A phenylalanine on a surface loop is the most distinctive residue of this site, which otherwise offers small nonpolar side chains, tyrosines and acidic groups. The target is a GNAT family N-acetyltransferase from Burkholderiales, possibly just one domain of it.

Target sequence: MMNNLKFVNAHSPEWSEIAMSMTRDYFHWMNGEIEKTCSFSISDVVGMPLDQYITTAANEICPKDPSAAKYYLLVDDGTAVAMGGWRTLPSGDAEVVRIYTKPEYRGRGMGSMTMQRLIEDVRQAGFKKLKLDTGIFMKDAQAMYASHGFSACSAYEGAEPPAALLPYWLFMELDLS

Starting binder, a helical minibinder of 70 residues: SEAARRARIRRLRREIRRVEEAIRVFERIIAKNKDSTDPKDRKKYRRAKKLLAEQKAVRRDLRRQLREAE

The predicted pose of the binder on its target:
């Protein structure tokens, strides 16, 4: 049966609480992976409770200027199944943020659909490069990024991962020209 | 060129700031966990000590590169 997939504004009144819930799931999942990989929790690294950090991090991607950032949920018949967004970096390049697919929907191309939407947005907006960060433990995501033409790059100004996690992080970029 | 030199200096200063931030985090983790007997805390302590030493070495090399570029 064909699903009815659509992208919606994650910051809209209808979707904002669902987006926050998925953001919490994303960070709790990531915290588990970080603990397995490097023994630290996110809380150890940032020096505050995880739920407080999640609230701060979610607010940092709330766009003040819709031309400078966007944040989506991918919705299947009223159920949010994935999320992802982009923002403008200090360099003027775009950055992918909060790309995540719910576990029960992985392996179905939802992450690739989300990435394709973000690439379309930033290309239409005239950005020259699209950047992202990814943990070394995120192997499936890295393969998906490479399939969209991303390649390794140096850490960039405005990158979100705390400096203490950088030994376990990779950065990638896509040339949009 | 001068533009390339200025860009390298800016990059090096940014990297040094990141390394100094990481050093502060590892020092905090070491201090918080140094007297704990919890096996998970001992593991955090050991990992942070190793990473601290590595980051100090990185900082020394970055500081050398910055002196050369300036």
């Amino acid at each position: 049966m064909m699903n009815n997939l659509k992208f919606v504004n994650a910051h809209s009144p209808e979707w904002s609480e669902i987006a926050m819930s998925m953001t919490r799931d994303y960070f709790h999942w990531m915290n588990g992976e970080i603990e397995k990989t490097c023994s630290f929790s996110i809380s150890d690294v940032v020096g505050m409770p995880l739920d407080q950090y999640i609230t701060t991090a979610a607010n940092e991607i709330c766009p003040k200027d819709p031309s400078a950032a966007k944040y989506y949920l991918l919705v299947d018949d009223g159920t949010a199944v994935a999320m992802g967004g982009w923002r403008t970096l200090p360099s003027g390049d775009a950055e992918v943020v909060r790309i995540y697919t719910k576990p029960e929907y992985r392996g179905r191309g939802m992450g690739s659909m989300t990435m394709q939407r973000l690439i379309e947005d930033v290309r239409q907006a005239g950005f020259k490069k699209l950047k992202l960060d990814t943990g070394i433990f995120m192997k499936d995501a890295q393969a998906m990024y490479a399939s969209h033409g991303f390649s390794a790059c140096s850490a960039y100004e405005g990158a979100e991962p705390p400096a203490a996690l950088l030994p376990y992080w990779l950065f990638m970029e896509l040339d949009l020209s | 060129s001068e533009a390339a030199r200025r860009a390298r200096i800016r990059r090096l200063r940014r990297e040094i700031r990141r390394v100094e931030e990481a050093i502060r985090v590892f020092e905090r983790i070491i201090a918080k966990n140094k007297d704990s007997t919890d096996p998970k805390d001992r593991k955090k302590y050991r990992r942070a000590k190793k990473l601290l030493a590595e980051q100090k070495a990185v900082r020394r090399d970055l500081r050398r590169q910055l002196r050369e570029a300036e």

Every structure and every statement about binding here came from computation, with no experimental data behind it. That phenylalanine, the target's Phe40, initially lay against both the binder's first and second helices. Each design made a single mutation in the binder and was compared with the parent, the best design up to that point.

## Design 1: Ala22Leu

Ala22, on the binder's first helix, rested against the target's Ala163 and Ala164. Replacing it with leucine was predicted to destabilize the complex. Leucine reached the same alanines, but the binder's Val25 lost target Val45 and Ala164, and its Phe26 also lost Ala164. The larger side chain probably held the helix away from the surface.

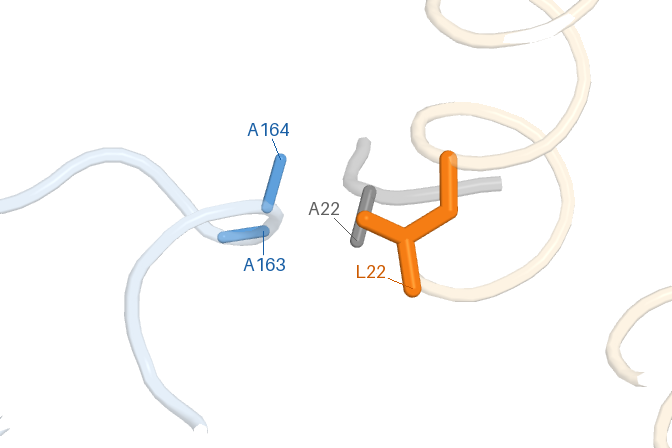
Ala22Leu beside target Ala163 and Ala164, with the old side chain gray, the new one orange and target residues blue. Here and below, any dashes link polar atoms that lie close in one sampled model; a bond that most other predictions lack is treated as absent in the text.

## Design 2: Arg47Leu

On the second helix, Arg47 lay against target Cys38 and Phe40 and hydrogen-bonded to Tyr168 and the Thr37 backbone. The leucine version was predicted to destabilize the complex. It kept the packing on Cys38 and Phe40 but made no hydrogen bonds, and the binder's Leu51 slipped off target Tyr168. Arginine's polar tip seemed to matter.

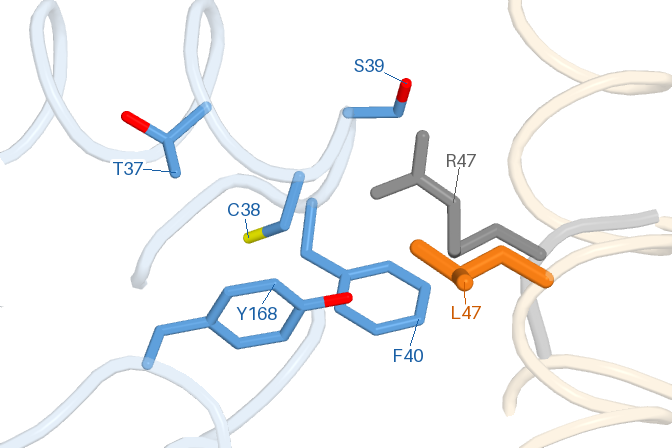
Arg47Leu with target Thr37, Cys38, Ser39, Phe40 and Tyr168.

## Design 3: Lys44Tyr

The binder's Lys44, also on the second helix, touched target Phe40 and formed a salt bridge with target Asp44. Tyrosine here was predicted to destabilize the complex severely. No reliable binding arrangement emerged, so new contacts could not be assigned, but losing the charge pair was a plausible cause.

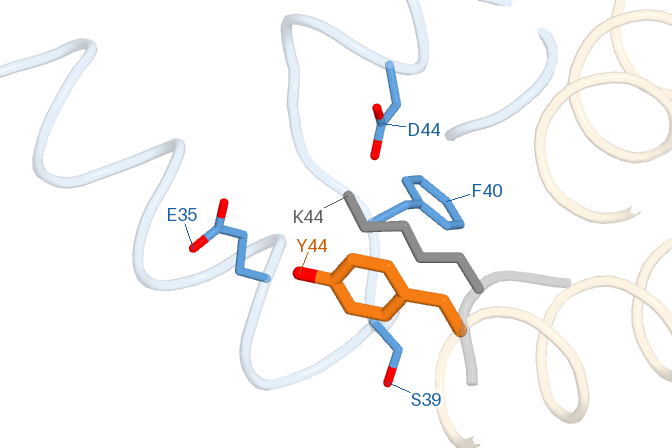
Lys44Tyr with target Glu35, Ser39, Phe40 and Asp44.

## Design 4: Lys44Leu

Leucine was next to replace the lysine that lay along target Phe40 and paired with target Asp44. Again the mutation was predicted to destabilize the complex greatly, and the binder's placement was uncertain. Leucine can mimic lysine's hydrocarbon stem, which suggested that the charged end was what was missing.

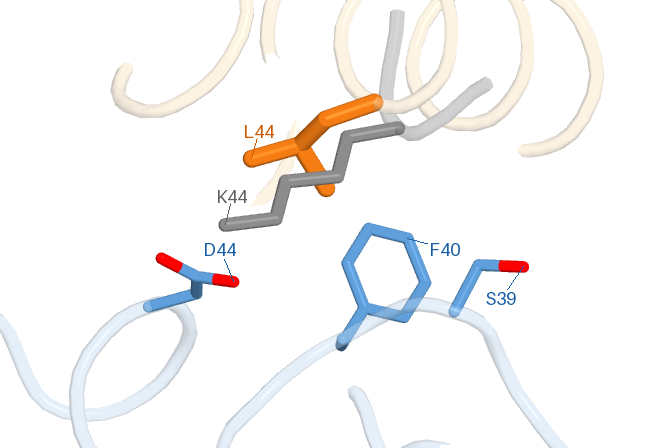
Lys44Leu with target Ser39, Phe40 and Asp44.

## Design 5: Gln55Arg

Gln55, farther along the second helix, only grazed target Pro167. With arginine, the predicted stability of the complex was essentially unchanged, and the parent stayed. The new side chain found no lasting partner, as might be expected at the rim of an interface.

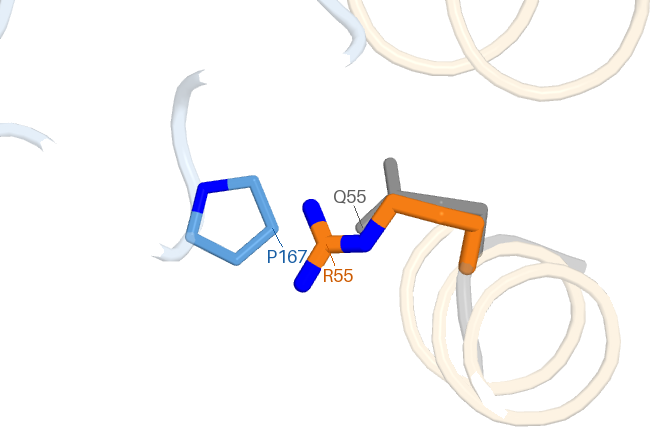
Gln55Arg near target Pro167.

## Design 6: Ala48Met

Ala48 on the second helix sat directly against target Phe40. Methionine in its place was predicted to destabilize the complex sharply. It still touched the ring, but the binder's Lys44 and Arg47 no longer did, and Lys44 also lost its packing against target Asp44. Alanine's small size probably let those neighbors get close.

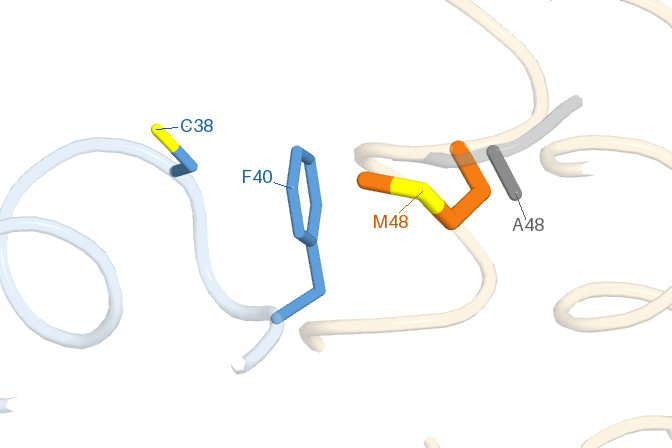
Ala48Met with target Cys38 and Phe40.

## Design 7: Arg28Ile

From the first helix, Arg28 hydrogen-bonded to the backbone of target Asp44 and Val45. Isoleucine was predicted neither to stabilize nor to destabilize the complex appreciably, so it was not adopted. It made no consistent contact with the target. The arginine's bonds may have been worth little because water competes well for exposed polar groups.

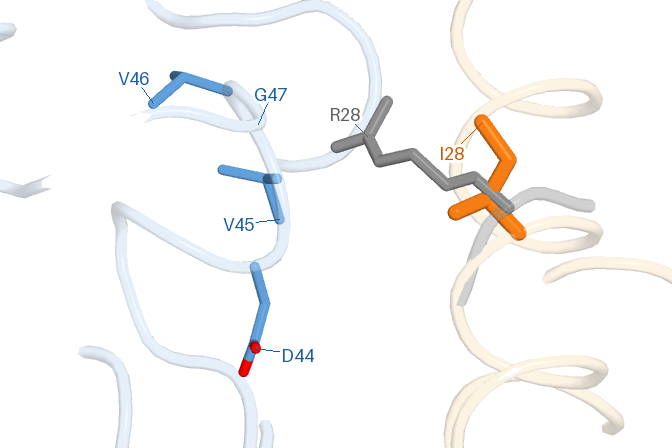
Arg28Ile with target Asp44, Val45, Val46 and Gly47.

## Design 8: Arg47Phe

This design put a ring in place of the arginine that covered target Cys38 and Phe40 and bonded to Thr37 and Tyr168. The change was predicted to destabilize the complex. Phenylalanine packed against Cys38, Phe40 and Tyr168, yet, like leucine, it could not donate side-chain hydrogen bonds. Nonpolar contact apparently did not make up for them.

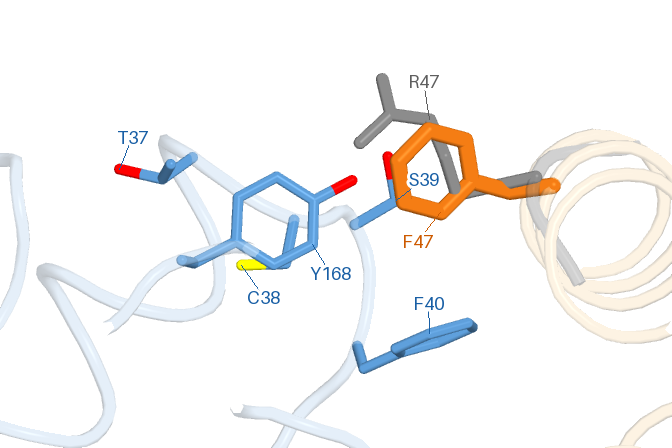
Arg47Phe with target Thr37, Cys38, Ser39, Phe40 and Tyr168.

## Design 9: Phe26Tyr

Phe26, on the first helix, spanned target Phe40 and Ala164. Adding a hydroxyl to make tyrosine was predicted to stabilize the complex, and this design became the parent. The ring kept its contacts, while the residue gained a hydrogen bond to the Ala164 backbone. The likely benefit was a polar anchor added at no cost in packing.

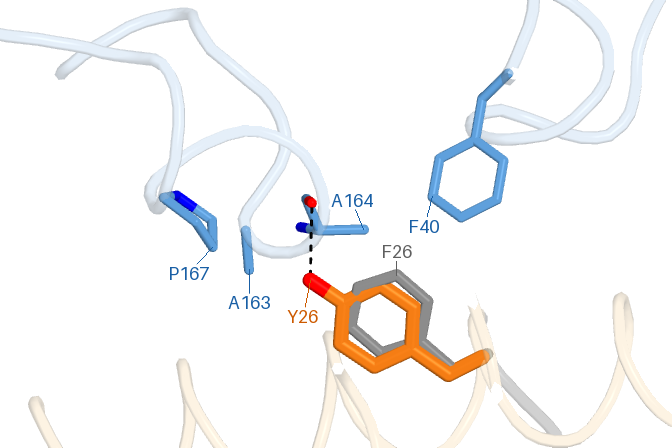
Phe26Tyr with target Phe40, Ala163, Ala164 and Pro167.

## Design 10: Arg14Phe

Arg14, earlier in the first helix, had no persistent contact with the target. Phenylalanine there was predicted to stabilize the complex and was carried forward alongside Tyr26. Its ring settled against target Tyr156 and Glu157. The binder's Arg11 gained a hydrogen bond to the target's Ala155 backbone, while its Arg18 lost one to the Tyr156 backbone. Extending the interface onto this loop probably explained the gain.

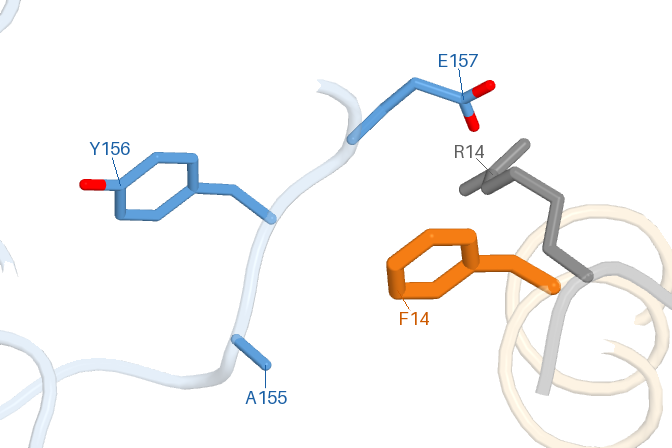
Arg14Phe with target Ala155, Tyr156 and Glu157.

## Design 11: Leu51Ile

In the current parent, Leu51 on the second helix nestled among target Phe40, Pro167 and Tyr168. Its isomer isoleucine was predicted to destabilize the complex. The aromatic contacts survived, but the one with Pro167 did not. Isoleucine branches closer to the backbone, so shape was the likely problem.

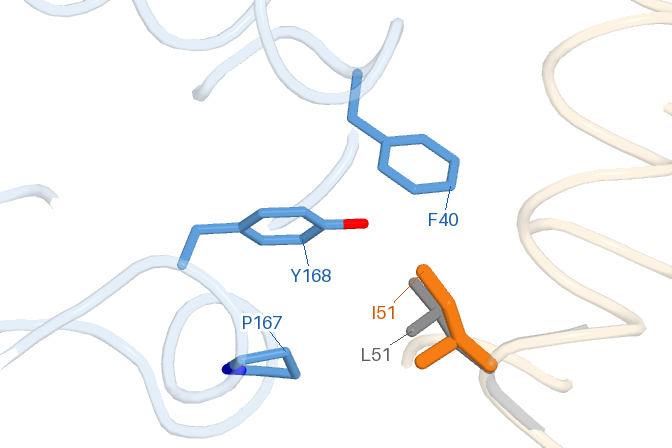
Leu51Ile with target Phe40, Pro167 and Tyr168.

## Design 12: Lys44His

The binder's Lys44 still contacted target Phe40 and made its salt bridge with target Asp44. A switch to histidine was predicted to destabilize the complex by a wide margin. Histidine turned to target Ser39, bonding to its backbone, and the binder's Lys43 also touched that serine. Meanwhile, binder Arg11, Ile29 and Arg47 lost links to target Ala155, Asp44 and Tyr168, respectively. Histidine is short and mostly neutral, so all the replacements tried here pointed to a need for lysine's reach and charge.

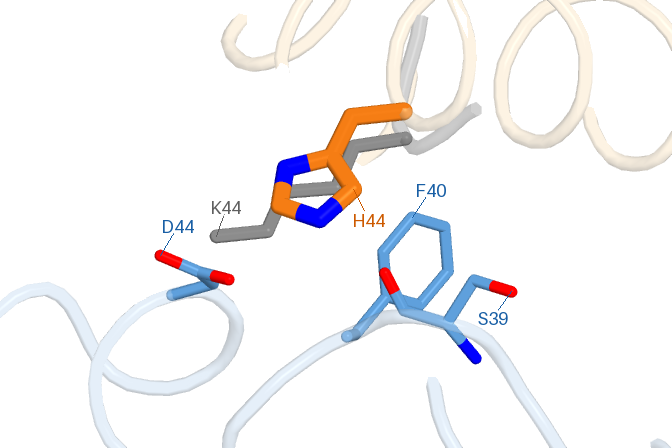
Lys44His with target Ser39, Phe40 and Asp44.

## Design 13: Phe14Ile

The recently introduced Phe14 leaned on target Tyr156 and Glu157. Exchanging it for isoleucine was predicted to destabilize the complex. Isoleucine kept no regular hold on the target, and binder Arg11 lost its bond to the target's Ala155 backbone. Since arginine had not engaged here either, the loop seemed to favor a broad, flat ring.

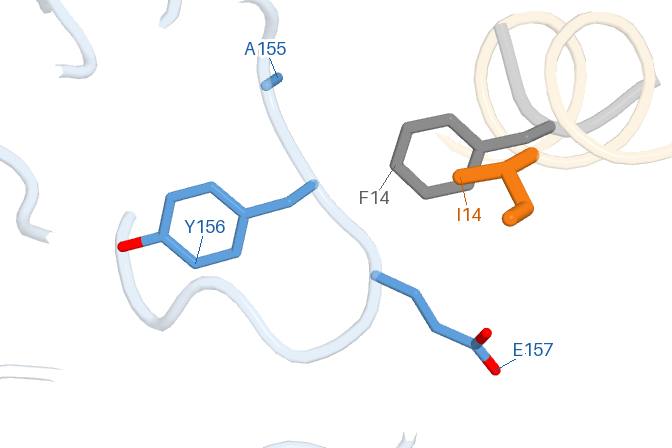
Phe14Ile with target Ala155, Tyr156 and Glu157.

## Design 14: Ala22Thr

Ala22 now packed against target Ala163 alone. Threonine, although only modestly larger, was predicted to destabilize the complex strongly. It touched target Ala163 and Ala164 and bonded to the latter's backbone, but binder Arg11 and Arg47 lost their backbone bonds to target Ala155 and Thr37. As with leucine, extra bulk here probably shifted the whole binder, costing more than the local contacts returned.

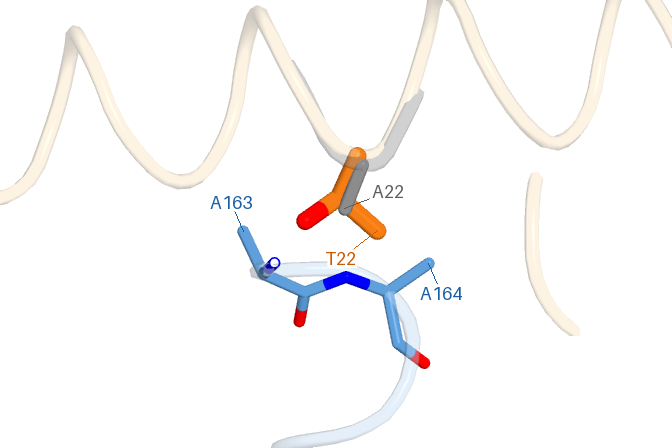
Ala22Thr with target Ala163 and Ala164.

## Design 15: Arg18Asn

Arg18, on the first helix, lay across target Ala163 and Leu166 and hydrogen-bonded to the Pro161 backbone. Shortening it to asparagine was predicted to stabilize the complex, making this the new parent. Only the Leu166 contact remained, so the contacts did not explain the improvement.

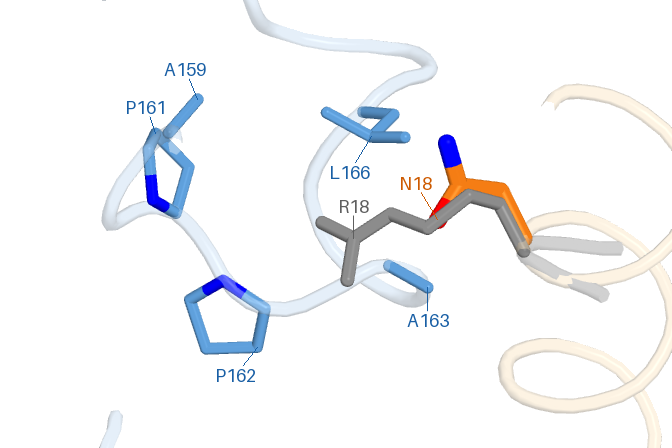
Arg18Asn with target Ala159, Pro161, Pro162, Ala163 and Leu166.

## Design 16: Glu27Arg

Glu27 on the first helix did not engage the target. Reversing its charge with arginine left the predicted stability about where it was, and the parent was retained. Arginine made no lasting contact either, suggesting that this position lay outside the interface.

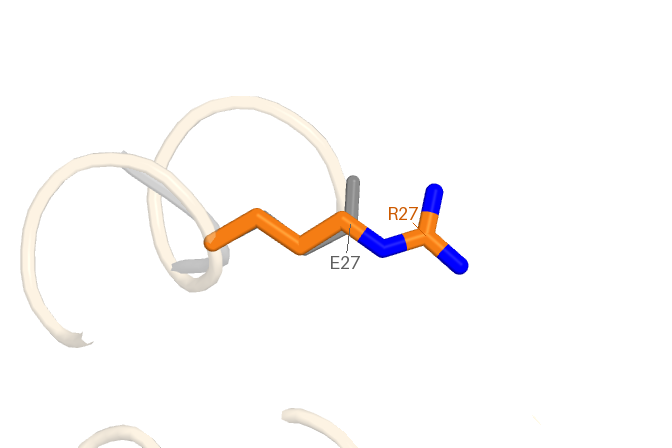
Glu27Arg, with no target residue close enough to be drawn.

## What the target favored

The best design was design 15, carrying Arg14Phe, Arg18Asn and Phe26Tyr. Together these were predicted to stabilize the complex greatly relative to the start, and the interface was modelled with confidence.

Final binder sequence: SEAARRARIRRLRFEIRNVEEAIRVYERIIAKNKDSTDPKDRKKYRRAKKLLAEQKAVRRDLRRQLREAE

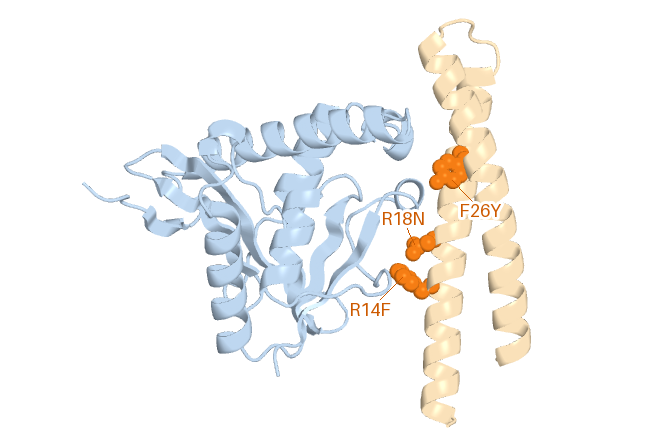
The whole final complex, with the target pale blue, the binder pale orange and side chains that differ from the start as orange spheres.

The predictions favored a binder that surrounded target Phe40 with Tyr26, Ile29, Arg47, Ala48 and Leu51. Tyrosine at 26 added a bond to the target's Ala164 backbone, and leucine at 51 reached target Pro167. Two long, basic side chains appeared essential to the fit: binder Lys44 for the salt bridge with target Asp44, and binder Arg47 for hydrogen bonds to target Thr37 and Tyr168.

Along the first helix, the models preferred an aromatic ring at 14 against the target's Ala155 to Glu157 loop, and asparagine over arginine at 18 beside target Leu166. Binder Arg17 also paired with target Glu157, though its contribution was untested. Binder positions 27, 28 and 55 tolerated the mutations tried.

The changes the predictions argued against were enlarging the binder's alanines at 22 and 48, removing the charge at 44 or 47, and placing isoleucine at 14 or 51.